Student: The target is a glycosyltransferase 2-like domain-containing protein from Vibrio, possibly just one domain of it: MKEILDDVVVALFTYNQDKYTKESILSIFNQTVWPRKLMIFDDGSSDCTEDVIKDTLKDKPIGLDVEVEISLKNSGLATQINKLRGKFSQTLIITQHCDDIAVPTRIEEQYRVWKSEQKPTLILSQFDYIDEDSNFVSP

The starting binder is a nanobody: EVQLVESGGGLVQTGGSLRLSCTASGSIFSFNQMGWYRQVPGTQYELVAGIKSGGSTKYEDSVKGRFTISRDNAKNTLYLQMNSLKPEDTGMYYCAGLLLGTFKDSWGQGTQVTVSS

Here is the predicted structure of the unmutated complex.
């Protein structure tokens, strides 16, 4: 069982991506270290994305905590990210889109940098850094 | 709510054998996969052996050829046959399963295995 980082959460966002969502989820299972929790947010998909999520989770490694939230309708990425606001303190939050595949060391490397800088709660994304109050922070 | 209870641990000499049992309080069909995990003192938990609902198995390299995972669905029981035991096999052994539907883990409380020189 891999090392679990108690102060790391991964948030994976999906919308109408039934072709890519499996590989994106598996890339988190295959990290060198695990987050305390993998949260999967589906923004009201109308294709097979929900079924792909459930089928992929049949292979979830024991010891990795996963939470899934399926929205009734699409509300947009900003609304989905706002669901993280205020939920965590002193936590590194790594966001991933369902069409992205994380390199095996992504979590371990991001965690090392975050710890070395002694930052409070920080949300890392492919686009922007967001603090625990949902303010954008320049890298 | 499905509870897992391990039994069959104990003290055994090097080269000996033990059979661990894990009985589910509900239907074993509640799990999509099950396995045996051990914590060796000073280390993290490691998968010893796993079995999926379809019957496919996998083993940690250091136990391959010595340990055998099996289940009896009619008895709601998962087994670990441990042969040719070594002092390095000493540890707390846990039964665990991935619950179907919620994808949450269920864990037993563990059974101690001690292998003497």
């Amino acid at each position: 069982m891999k090392e679990i980082l108690d102060d790391v959460v991964v948030a994976l966002f999906t919308y109408n991506q039934d072709k890519y969502t499996k590989e994106s989820i598996l890339s988190i299972f295959n990290q060198t270290v695990w987050p305390r929790k993998l949260m999967i947010f589906d923004d009201g998909s109308s294709d097979c994305t929900e079924d792909v999520i459930k089928d992929t989770l049949k292979d979830k490694p024991i010891g990795l905590d996963v939470e899934v939230e399926i929205s009734l309708k699409n509300s947009g990425l900003a609304t989905q990210i706002n669901k993280l606001r205020g939920k965590f303190s002193q936590t590194l939050i790594i966001t991933q889109h369902c069409d992205d595949i994380a390199v095996p060391t992504r979590i371990e490397e991001q965690y090392r940098v975050w710890k070395s800088e002694q930052k409070p709660t920080l949300i890392l994304s492919q686009f922007d850094y967001i603090d625990e109050d949902s303010n954008f922070v320049s890298p | 709510e499905v509870q897992l209870v391990e039994s069959g641990g104990g003290l055994v000499q090097t080269g000996g054998s033990l059979r661990l049992s894990c009985t589910a309080s509900g239907s074993i069909f509640s799990f999509n996969q099950m396995g045996w995990y051990r914590q060796v003192p000073g280390t993290q938990y490691e998968l010893v052996a796993g079995i999926k609902s379809g019957g496919s198995t996998k083993y940690e390299d250091s136990v391959k050829g010595r340990f055998t995972i099996s289940r009896d669905n009619a008895k709601n029981t998962l087994y670990l046959q441990m042969n040719s035991l070594k002092p390095e096999d000493t540890g707390m052994y846990y039964c665990a399963g991935l619950l179907l539907g919620t994808f949450k883990d269920s864990w037993g409380q563990g059974t101690q295995v001690t292998v003497s020189s």

Where do they meet?

Tutor: The site spans the target's helix residues K54 and L57 to D59, loop residues M1 to E3 and K60 to L64, and strand residues V66 and V68. Nanobody numbering simply follows its sequence. Its CDR1 hydrogen-bonds to the target's backbone, CDR3 lies across the helix and adjoining loop, and framework aromatics meet the target's M1 and I62. All structures and binding outcomes here are computed, not measured.

Student: The first step is L to W at position 98 with F to V at position 103. Worth keeping?

Tutor: No, predicted binding declines sharply. The binder's L98 rests against the target's K58 and K60, and its F103 against K54, L57 and K58. The variant has no reliable placement, and either replacement could be responsible.

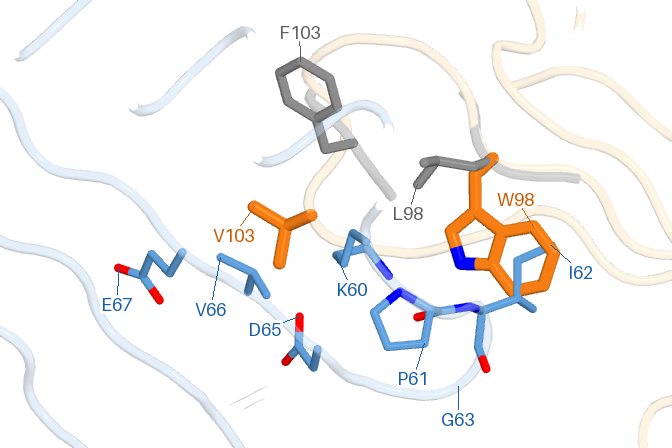
W98 and V103 overlaid on the earlier pose near the target's K60, I62 and V66, with old side chains gray, new ones orange and target residues blue. Each close-up shows one of several predicted models, with close polar atoms joined by dashes; only those that persist from model to model count as bonds in the text.

Student: Do Q to K at position 33 and L to I at position 98 improve complementarity?

Tutor: No, modelled binding is much worse, and the pose is uncertain. The binder's Q33 hydrogen-bonds to the backbone of the target's K58 and K60. Another lysine there might be repelled, though the reshaped position 98 could also be at fault.

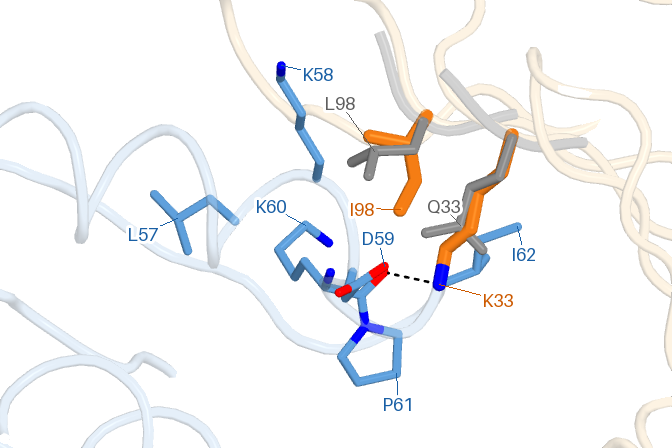
Q to K at position 33 and L to I at position 98, near the target's K58 and K60.

Student: Sort M to R at position 34: stronger, weaker or unchanged?

Tutor: Weaker, by prediction. The methionine has no consistent target contact and the variant cannot be placed reliably, so contacts offer no explanation.

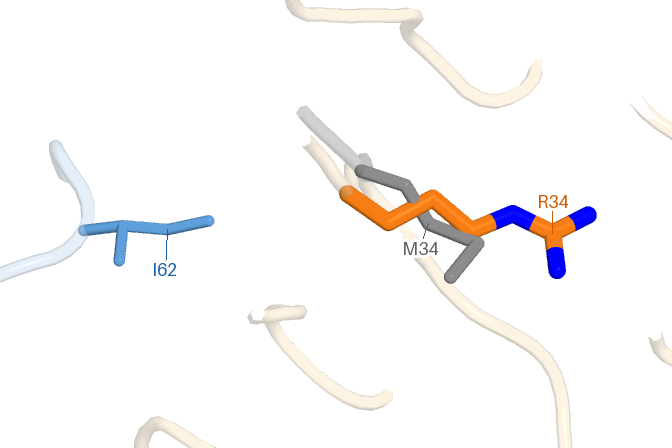
M to R at position 34, with the target's I62.

Student: Would L to M at position 98 be worth adopting?

Tutor: Yes, predicted binding improves, making this the current lead. Methionine keeps leucine's contacts with the target's K58 and K60, and the binder's Q33 now reaches the target's I62. An unbranched, flexible chain may settle better along the lysines' hydrocarbon stems.

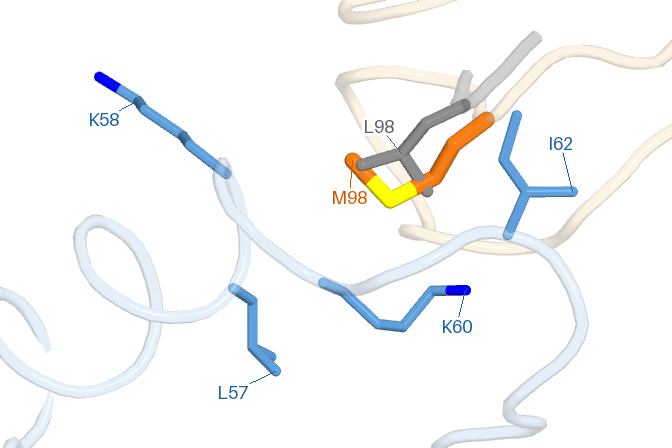
L to M at position 98, beside the target's K58 and K60.

Student: Do M to R at position 34 and L to D at position 99 improve the fit?

Tutor: Yes, computed binding improves, and both join the current lead. Methionine 34 only grazes the target's I62, whereas arginine leans on it and hydrogen-bonds to the K60 backbone, despite that lysine's like charge. The binder's N32 loses the target's K58, and its Q33 loses the bond to K60. Position 99 makes no steady contact either way. Since arginine alone fared worse earlier, its benefit may depend on the binder's M98 or D99.

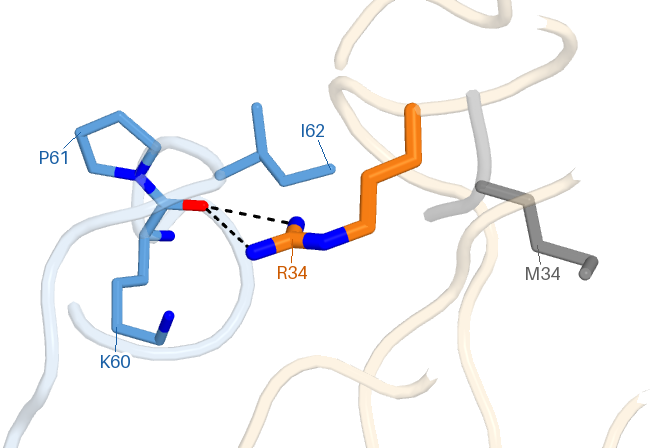
M to R at position 34, near the target's K60, P61 and I62.

Student: Is F to Q at position 103 stronger, weaker or neutral?

Tutor: Predicted to be much weaker. In the current lead, the ring lies against the target's K54, L57 and V68. Polar glutamine probably suits this greasy patch poorly, and no dependable pose emerges.

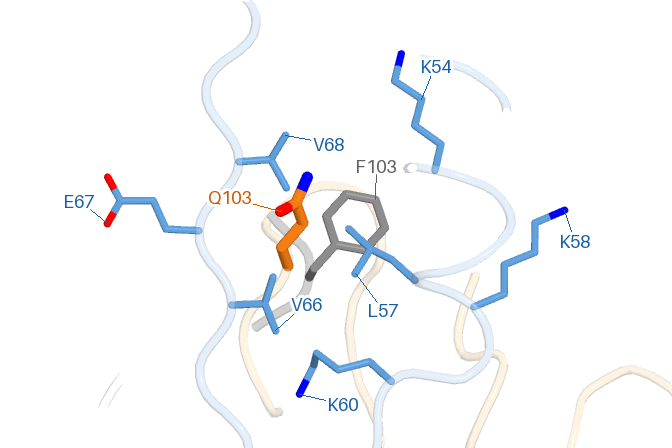
F to Q at position 103, near the target's K54, L57 and V68.

Student: Is M to I at position 98 worth keeping?

Tutor: No, expected binding falls steeply. Methionine's close contact with the target's K58 and K60 gives way to glancing touches on those and L57. Isoleucine branches right beside the backbone, which may suit this spot less than leucine or methionine does.

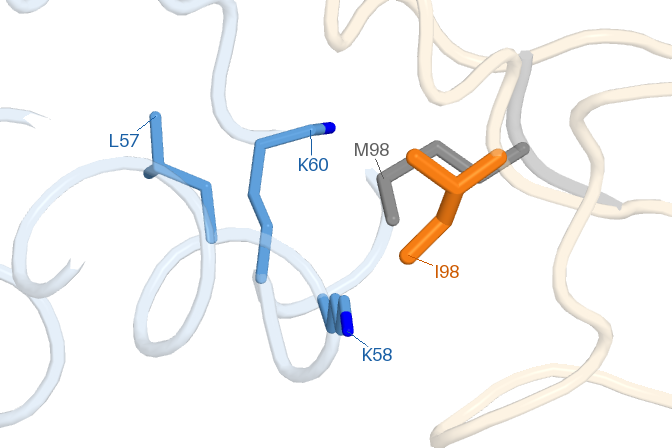
M to I at position 98, with the target's L57, K58 and K60.

Student: Does R to Y at position 34 make a better match?

Tutor: No, modelled binding worsens greatly. Tyrosine loses the bond to the target's K60 backbone and only brushes I62. The binder's N32 and Q33 regain their bonds to the target's backbone, apparently without compensating.

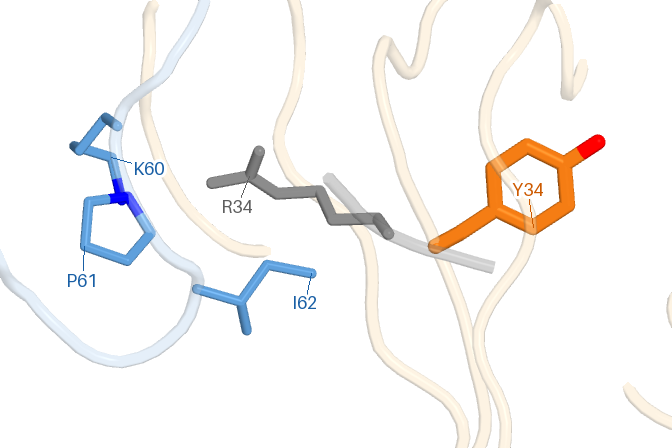
R to Y at position 34, near the target's K60 and I62.

Student: How would you class F to L at position 103?

Tutor: As a weaker predicted binder. Leucine keeps the target's L57 and reaches V66, but loses K54 and V68. Being hydrophobic seems insufficient without the ring's breadth.

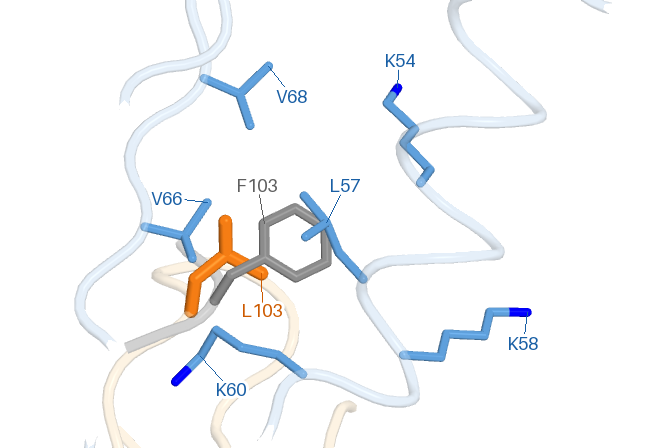
F to L at position 103, among the target's K54, L57, V66 and V68.

Student: Would R to T at position 34 with D to V at position 105 be worth adopting?

Tutor: No, computed binding drops heavily, leaving no trustworthy pose. The binder's D105 forms a salt bridge with the target's K60, touches I62 and hydrogen-bonds to the G63 backbone. Valine's side chain can make neither polar link, but arginine 34 is gone too, so the cause is unresolved.

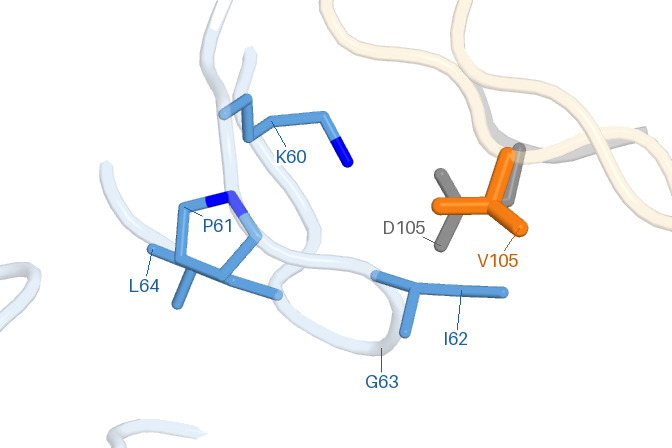
D to V at position 105, overlaid on the earlier pose near the target's K60, I62 and G63.

Student: Do F to S at position 29 and S to R at position 30 improve the interface?

Tutor: Yes, predicted binding improves, and the current lead takes both. The old serine 30 just skims the target's K58, and neither new residue makes steady contact. Any effect may be indirect, perhaps through CDR1's shape.

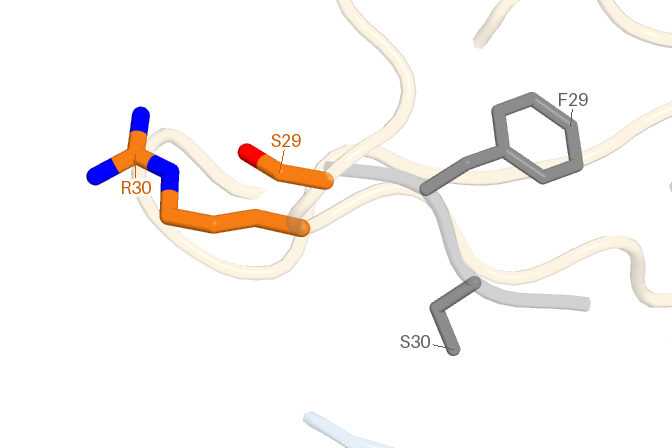
F to S at position 29 and S to R at position 30, with the old binder overlaid on the new pose and no target residue close enough to draw.

Student: Stronger, weaker or unchanged for G to R at position 97 with D to E at position 105?

Tutor: Far weaker in the prediction, with no settled pose. The binder's G97 sits at the edge of the target's I62, where arginine might crowd. Glutamate keeps the charge but could overshoot the target's K60 and G63. The effects cannot be separated.

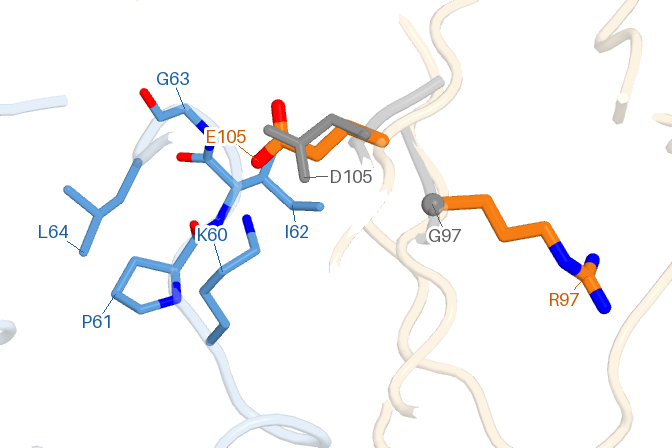
R97 and E105 overlaid on the earlier pose near the target's K60, I62 and G63.

Student: Are R to P at position 34 and L to T at position 100 worth keeping?

Tutor: No, expected binding declines sharply. In the current lead, R34 meets the target's D59, K60 and I62; proline holds none of them. The binder's S53 loses its hydrogen bonds to the target's D59, and its A96 loses I62. Threonine 100, like leucine, touches the target's K58, which the binder's N32 and F103 now contact too. The losses point toward proline, though it is not isolated.

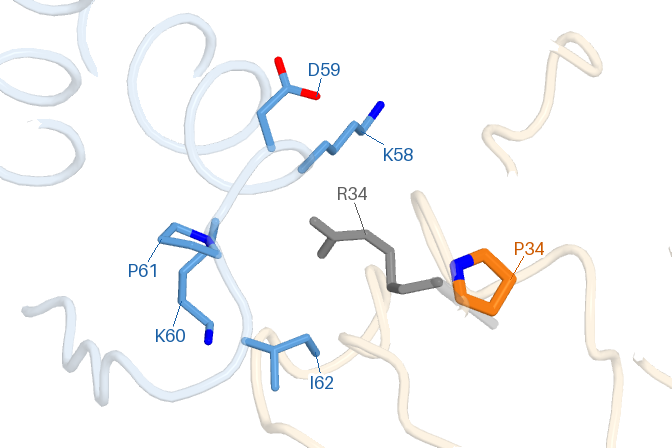
R to P at position 34, near the target's D59, K60 and I62.

Student: Does T to R at position 102 improve complementarity?

Tutor: No, modelled binding is far worse. Threonine grazes the target's V66, while arginine finds no steady partner. The binder's F103 also loses the target's V68, suggesting that the replacement disturbs its neighbour.

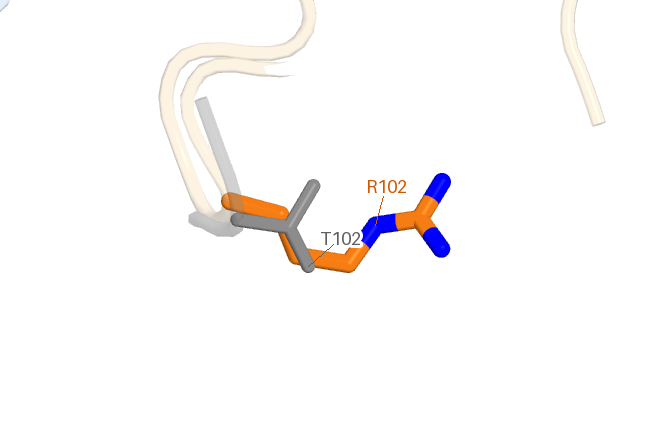
T to R at position 102, with no target residue close enough to draw.

Student: Where do R to Y at position 34 and F to I at position 103 fall?

Tutor: Among the much weaker predicted binders. Tyrosine again only brushes the target's I62, and isoleucine keeps L57 but trades K54 and V68 for K60. The binder's N32 and Q33 regain bonds to the target's backbone, while its S53 releases D59. Tyrosine was costly alone, so isoleucine's share is unclear.

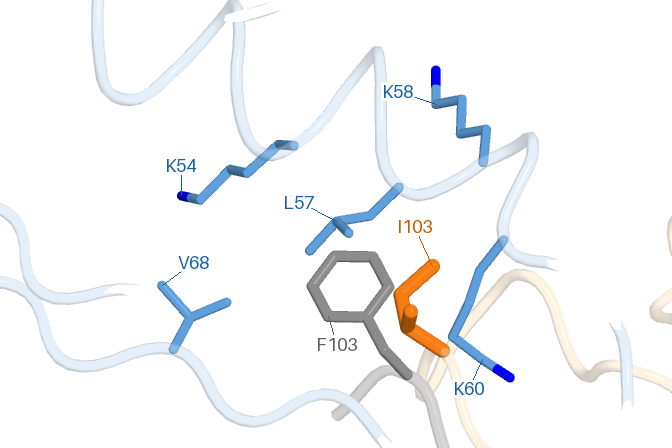
F to I at position 103, near the target's L57, K60 and V68.

Student: Would you keep N to L at position 32 with F to D at position 103?

Tutor: No, computed binding falls steeply and the placement is unreliable. The binder's N32 has only slight contact with the target's K58. A charge against the target's L57 and V68 seems the likelier problem, though both positions change.

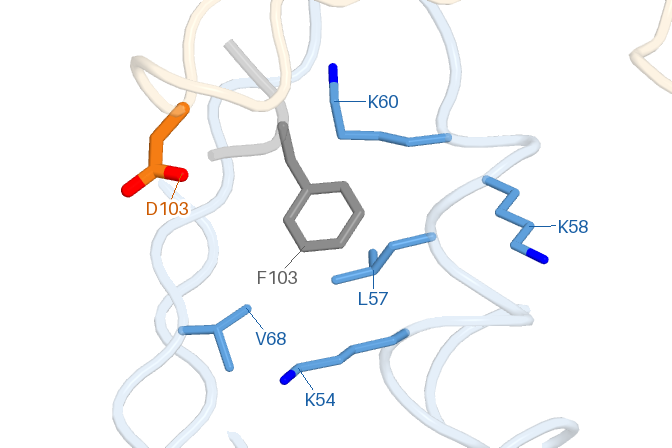
F to D at position 103, overlaid on the earlier pose near the target's K54, L57 and V68.

Student: Do S to G at position 53 and D to N at position 105 fit better?

Tutor: No, predicted binding worsens greatly, without a credible pose. Glycine removes a hydroxyl that can bond to the target's D59, and asparagine removes the charge paired with its K60. Either loss could matter.

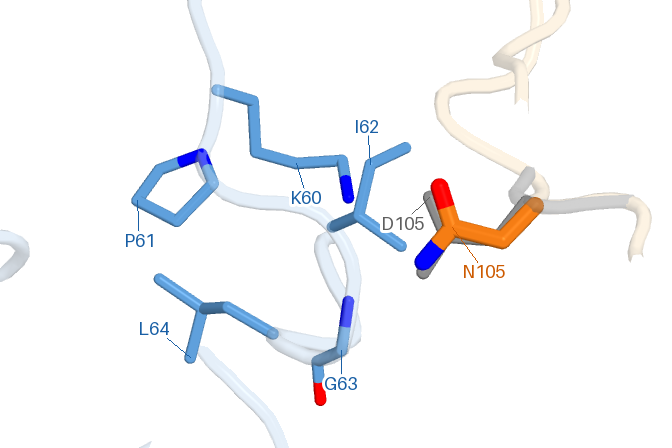
D to N at position 105, overlaid on the earlier pose near the target's K60 and G63.

Student: Which design comes out best?

Tutor: The one carrying S29, R30, R34, M98 and D99. It is predicted to bind far better than the start, with a confidently modelled interface: EVQLVESGGGLVQTGGSLRLSCTASGSISRFNQRGWYRQVPGTQYELVAGIKSGGSTKYEDSVKGRFTISRDNAKNTLYLQMNSLKPEDTGMYYCAGMDLGTFKDSWGQGTQVTVSS

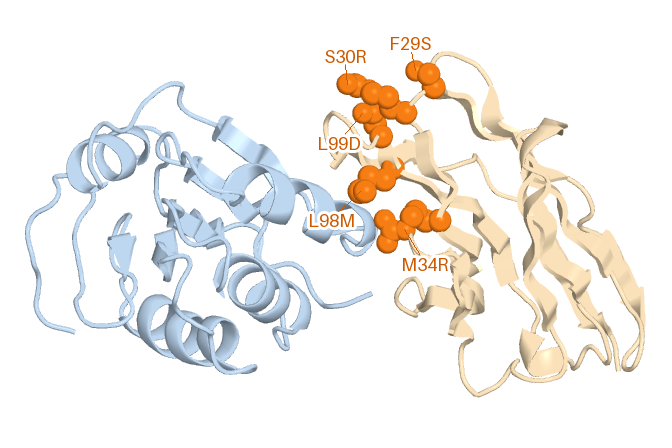
The final complex, with the target pale blue, the binder pale orange and side chains differing from the start as orange spheres.

Student: So what does this target want?

Tutor: The predictions favor a broad aromatic at binder position 103 over the target's K54, L57 and V68, and flexible methionine at 98 along K58 and K60. Alongside the binder's M98 and D99, they favor arginine at 34, reaching the target's K60 backbone and I62. The best design also keeps D105 paired with the target's K60, S53 bonded to D59 and L100 against K58, though those three are never changed alone. Its Y37, Y45, A96 and W107 cover the target's M1 and I62.

The predictions argue against smaller or polar residues at binder position 103, isoleucine at 98, tyrosine at 34 and arginine at 102.